Client: A phenylalanine on one strand of the target, a nonstructural protein, meets both helices of a 94-residue minibinder.

The target sequence is: MSNKVLVSVYDKVAGLYSPVMTEVNTDSAIRNFKLGAKQNAQISACPQDYELHLICSMDDETGLVFRSTEEQSAPICLFKAVDLFSAE

The starting binder is: SMSKEEKRKQIAEFEKIMAVLAGQIDAVMARIAKLQKEAAKAELQAEGGVPGAQERIKELEAEIKRLEGIYQELLNAYFARAKIVVRLKRELAQ

How are substitutions in the binder judged?

Consultant: Each round is compared with the parent sequence, the best design so far. All structures and binding outcomes are computed predictions, not measurements.

Client: What does Ala39 to Leu, in helix 1, do?

Consultant: It outperforms the start in silico and is carried forward. Alanine has no consistent partner, while leucine grazes target Lys34. So light a touch hardly explains the gain.

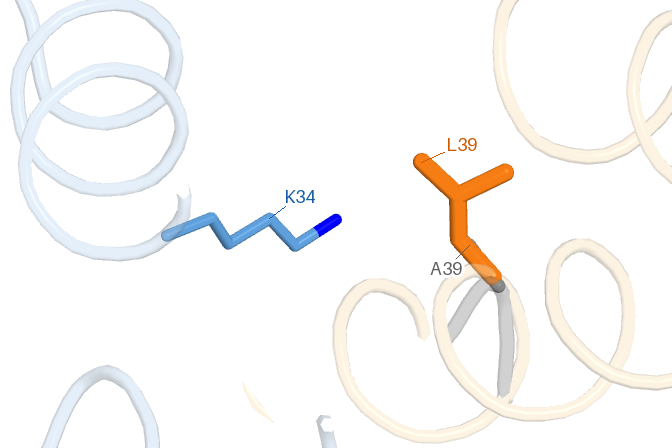
Ala39 to Leu beside target Lys34, with the old side chain gray, the new one orange and the target blue. Each close-up shows one of several predicted models, with close polar atoms joined by dashes; the text counts only contacts that most of the models share.

Client: And Ala22 to Leu with Ile25 to Met?

Consultant: The pair underperforms badly in silico. Both original helix 1 residues rest on that target phenylalanine, Phe66. The replacements may crowd it, but the variant has no reliable placement to inspect.

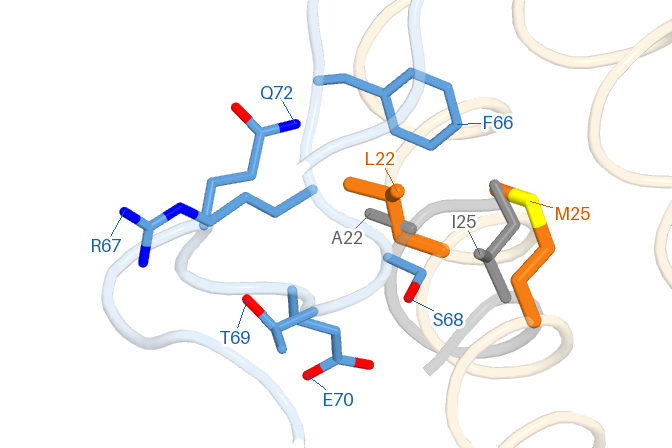
Ala22 to Leu and Ile25 to Met near target Phe66 and Ser68.

Client: What about Ala19 to Ser, Ala22 to Val and Ile32 to Thr?

Consultant: They underperform by a wide margin in silico, leaving the docking uncertain. In the parent sequence, Ala19 has no steady partner, Ala22 meets target Phe66, and Ile32 brushes target Thr26. Space at position 22 may be tight, though that substitution is not isolated.

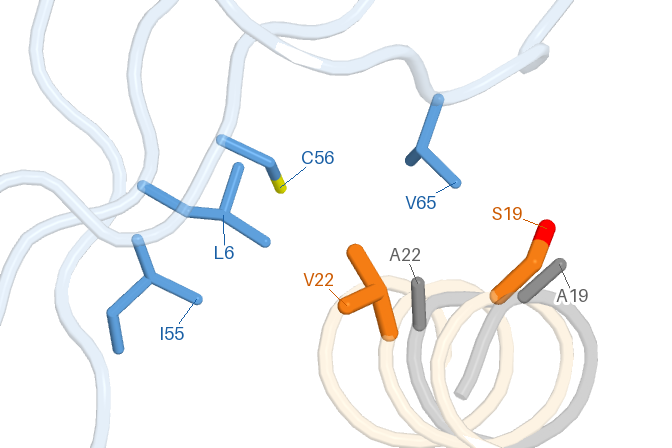
Ala22 to Val and Ala19 to Ser, overlaid in the variant's pose, with target Leu6, Ile55, Cys56 and Val65.

Client: Asp26 to Gln with Gln36 to Tyr?

Consultant: In silico this greatly underperforms, with no trustworthy arrangement. Asp26 only skims the target in this parent sequence, whereas Gln36 hydrogen-bonds to target Asp27 and lies against Ile30. A bulky ring may fit poorly there.

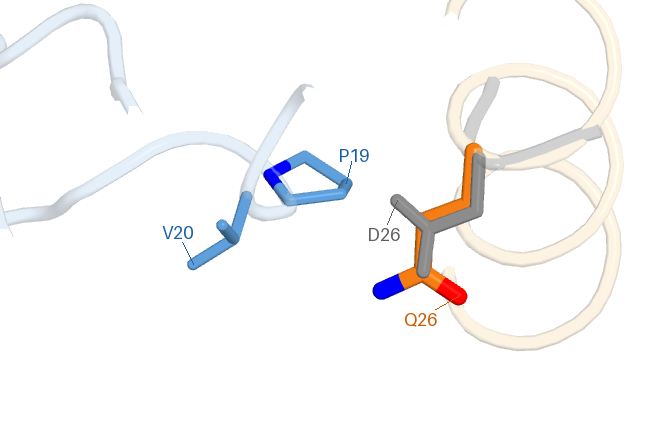
Asp26 to Gln, overlaid in the variant's pose, with target Pro19 and Val20.

Client: How do Met29 to Leu and Tyr71 to Arg fare?

Consultant: They outperform the parent sequence in silico, and both are kept. Leu29 retains methionine's contacts with target Leu54 and Ile76 but leaves Thr26. On helix 2, Arg71 leans on that threonine, giving up tyrosine's hydrogen bond to target Ser57. Leucine plausibly suits the greasy patch, but either substitution could be responsible.

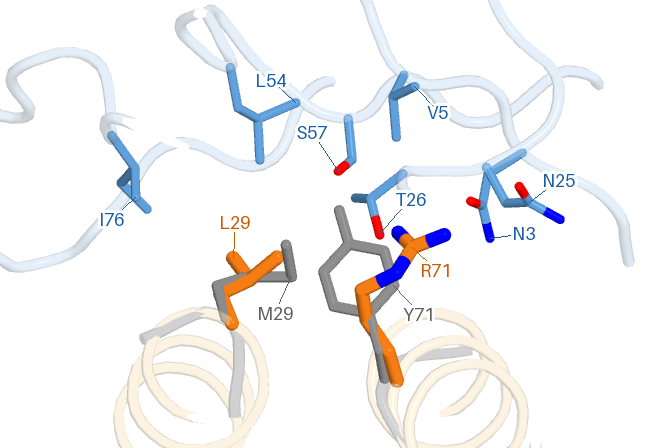
Met29 to Leu and Tyr71 to Arg among target Thr26, Leu54, Ser57 and Ile76.

Client: Ala22 to Glu with Ala82 to Ser?

Consultant: This round underperforms severely in silico and yields no dependable complex. Ala22 sits against target Phe66 and Thr69, while Ala82 grazes target Leu64. A larger residue at 22 is again a suspect.

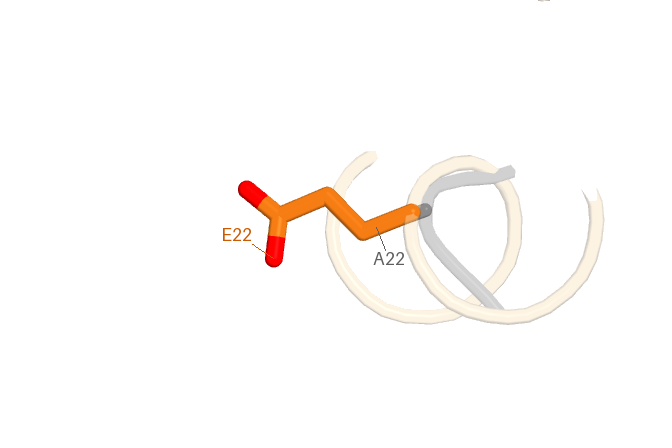
Ala22 to Glu, overlaid in the variant's pose, with no target residue close enough to draw.

Client: What of Gln36 to Phe, Lys37 to Asn and Ala82 to Val?

Consultant: Together they underperform heavily in silico, and placement is unreliable. The originals touch target Asp27 and Ile30, Asp83, and, faintly, Leu64, respectively. Phenylalanine cannot supply glutamine's hydrogen bond, which may contribute.

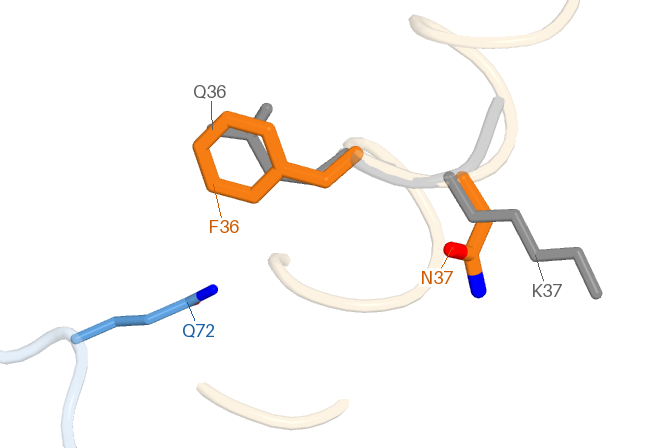
Gln36 to Phe and Lys37 to Asn, overlaid in the variant's pose, with target Gln72.

Client: Leu29 to Ser with Ala80 to Glu?

Consultant: The variant underperforms sharply in silico, without a convincing binding mode. Leu29 covers target Leu54 and Ile76, while Ala80 scarcely reaches target Met1. Small, polar serine probably leaves that hydrophobic patch poorly covered.

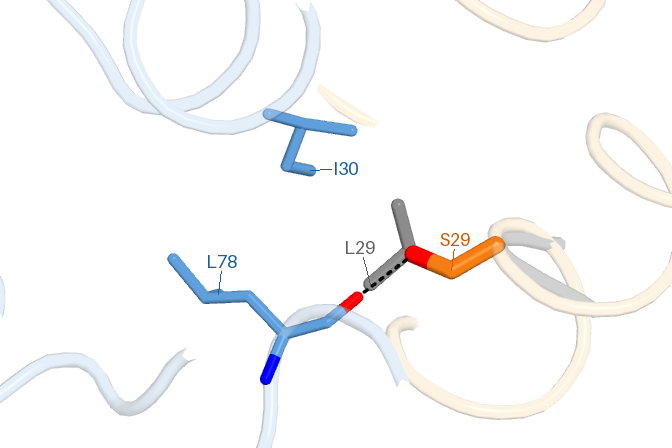
Leu29 to Ser, overlaid in the variant's pose, with target Ile30 and Leu78.

Client: Ala27 to Ser alone?

Consultant: It roughly ties in silico, so the parent sequence stays. Neither residue at this helix 1 position engages the target consistently.

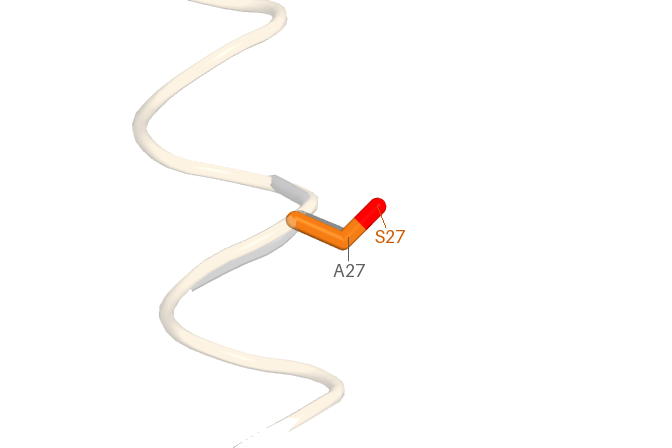
Ala27 to Ser, with no target residue close enough to draw.

Client: And Ile25 to Lys with Leu29 to Thr?

Consultant: These underperform markedly in silico, with the docking unresolved. Ile25 on target Phe66 and Leu29 on target Leu54 and Ile76 both give way to polar residues, so lost hydrophobic packing is a plausible cause.

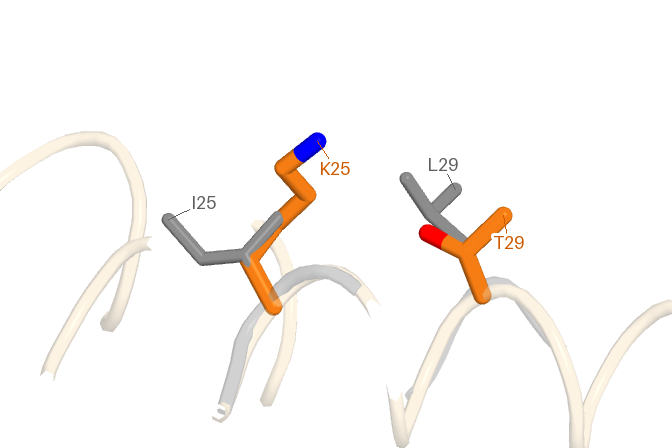
Leu29 to Thr and Ile25 to Lys, overlaid in the variant's pose, with no target residue close enough to draw.

Client: What happens with Ile25 to Val, Leu44 to Gln and Glu68 to Leu?

Consultant: The trio greatly underperforms in silico, and the binder shifts. Val25 still meets target Phe66, but Gln44 loses leucine's hold on target Leu84, Phe85 and Ser86. Leu68 touches target Thr26 and Leu78, without glutamate's hydrogen bonds to Thr26 and the Asp27 backbone. Either loss could matter.

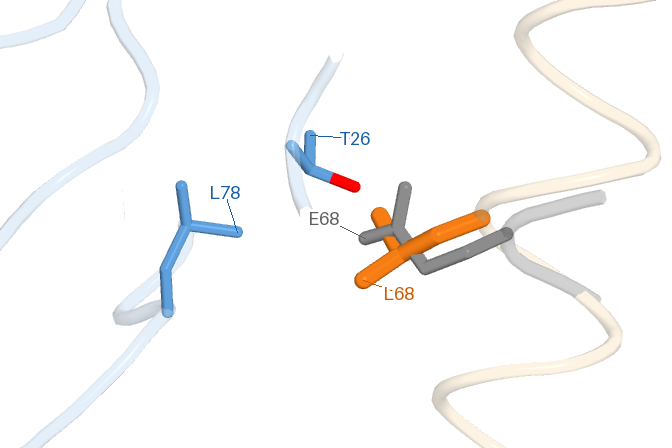
Glu68 to Leu, overlaid in the variant's pose, with target Thr26 and Leu78.

Client: Gln36 to Asp by itself?

Consultant: That single substitution underperforms by a large margin in silico. Contact with target Ile30 survives, but the hydrogen bond to target Asp27 gives way to two neighboring negative charges, which likely repel.

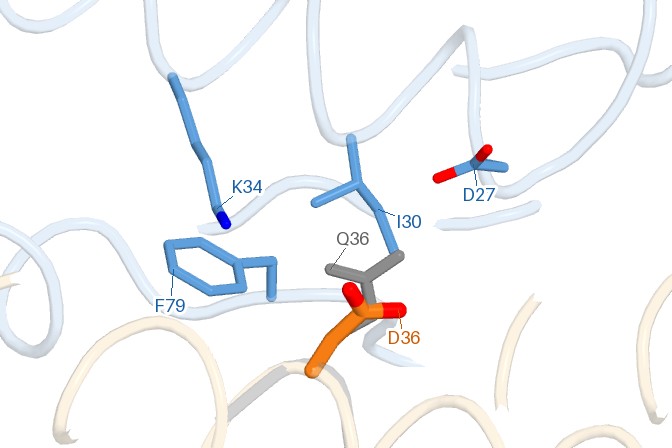
Gln36 to Asp beside target Asp27 and Ile30.

Client: Asp26 to His with Leu75 to Met?

Consultant: The result is about level in silico, and neither is kept. His26 trades hydrogen bonds to target Ser68 and Thr69 for contact with Ile76, and removes a negative charge near target Glu70, so the effects may cancel. Met75 preserves leucine's contacts with target Asn3, Ser57 and Phe66.

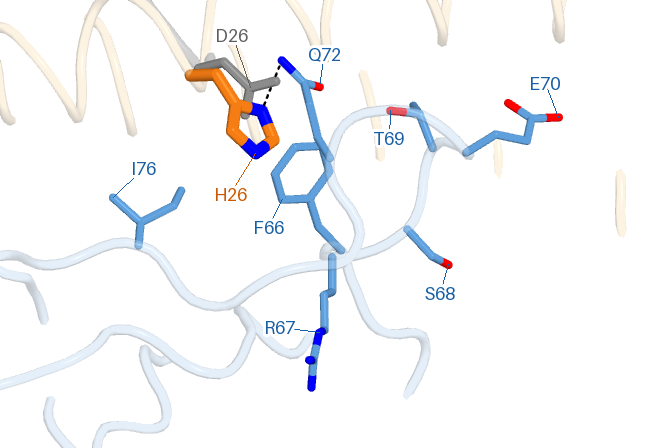
Asp26 to His near target Ser68, Thr69, Glu70 and Ile76.

Client: How about Gln36 to Asn with binder Phe79 to Leu?

Consultant: Performance in silico is essentially unchanged, and the parent sequence stands. Asn36 loses the bond to target Asp27 but touches target Ile30 and Phe79. Binder Leu79 keeps target Asp59 and Leu64 while releasing Met58, Val65 and Phe66. Since asparagine resembles aspartate but is neutral, charge looks like aspartate's problem at 36.

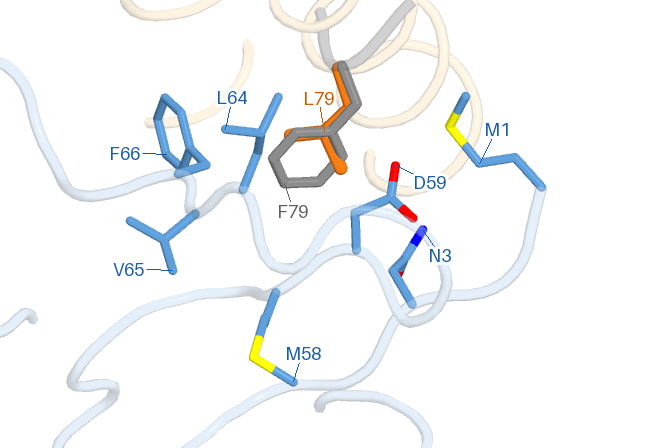
Binder Phe79 to Leu near target Asp59, Leu64 and Phe66.

Client: Binder Phe79 to Asn with Val86 to Tyr?

Consultant: This underperforms in silico. Asn79 hydrogen-bonds to target Asn3 but retains only Leu64 of the ring's partners. Tyr86, like valine, rests on target Leu64. Reduced nonpolar coverage at 79 may be the cost, though tyrosine could share the blame.

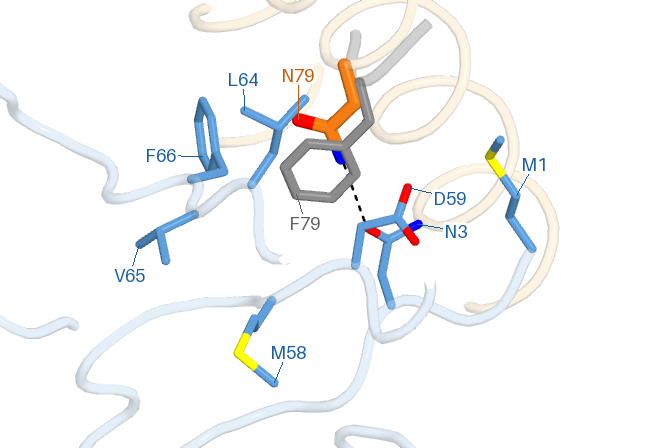
Binder Phe79 to Asn near target Asn3, Leu64 and Phe66.

Client: What about Ala33 to Ile, Lys37 to Asn and binder Gln72 to Ser?

Consultant: The combination outperforms in silico and becomes the parent sequence. Ile33 offers target Leu78 a larger nonpolar partner than alanine, while Asn37 loosens lysine's contact with target Asp83. Ser72 hydrogen-bonds to target Asn3, as glutamine does, and adds a backbone bond. Binder Arg71 and Asn76 also gain bonds to target Ser57 and Asn3, respectively. No single substitution can take the credit.

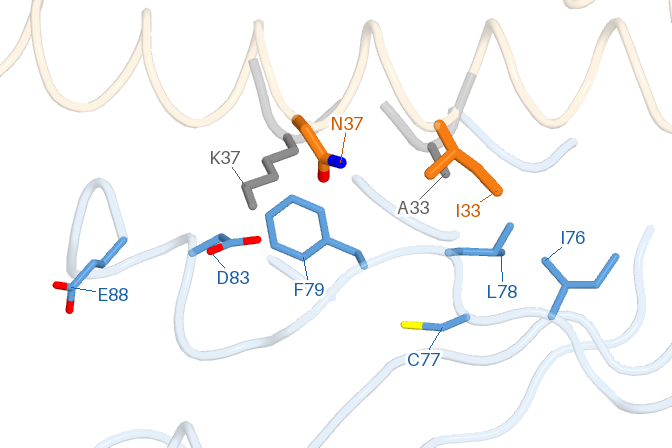
Ala33 to Ile and Lys37 to Asn near target Leu78 and Asp83.

Client: And Ile25 to Glu?

Consultant: It performs comparably in silico and is not adopted. Glutamate still lies against target Phe66, perhaps through its methylene groups, so this position apparently tolerates a charge.

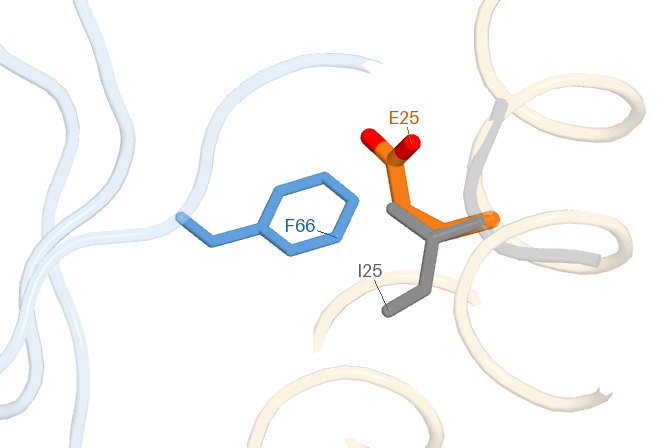
Ile25 to Glu beside target Phe66.

Client: Which design comes out best?

Consultant: The one carrying Met29 to Leu, Ala33 to Ile, Lys37 to Asn, Ala39 to Leu, Tyr71 to Arg and Gln72 to Ser. It far outperforms the start in silico, with a confidently predicted interface.

Its sequence is: SMSKEEKRKQIAEFEKIMAVLAGQIDAVLARIIKLQNELAKAELQAEGGVPGAQERIKELEAEIKRLEGIRSELLNAYFARAKIVVRLKRELAQ

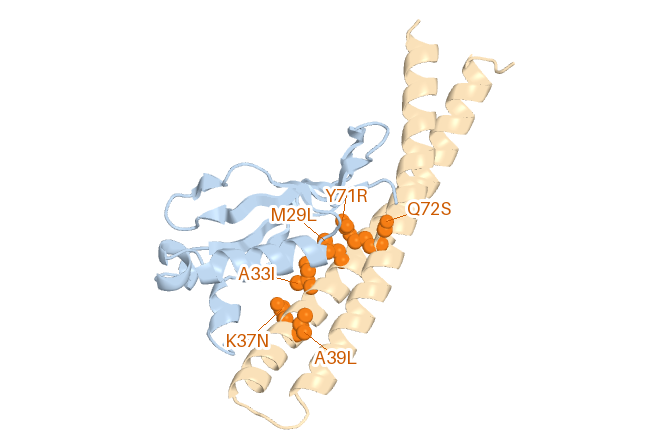
The whole complex, with the target pale blue, the binder pale orange and side chains that differ from the start as orange spheres.

Client: So what does this target want from a binder?

Consultant: The predictions favor nonpolar cover for its strands: binder Leu29 and Ile33 on target Ile76 and Leu78, and binder Ala22, Leu75, Tyr78 and Phe79 around target Phe66. Methionine at 75 and leucine at 79 appear acceptable. They also favor polar partners alongside: a neutral amide at 36 by target Asp27, glutamate at 68 by target Thr26, and hydrogen-bonding residues at 71, 72 and 76 for target Ser57 and Asn3.

The clearest thing to avoid is aspartate at binder position 36. Less certainly, because these come with other substitutions, the predictions disfavor aromatic rings at 36, residues larger than alanine at 22, polar residues at 29, 44 or 79, and leucine at 68.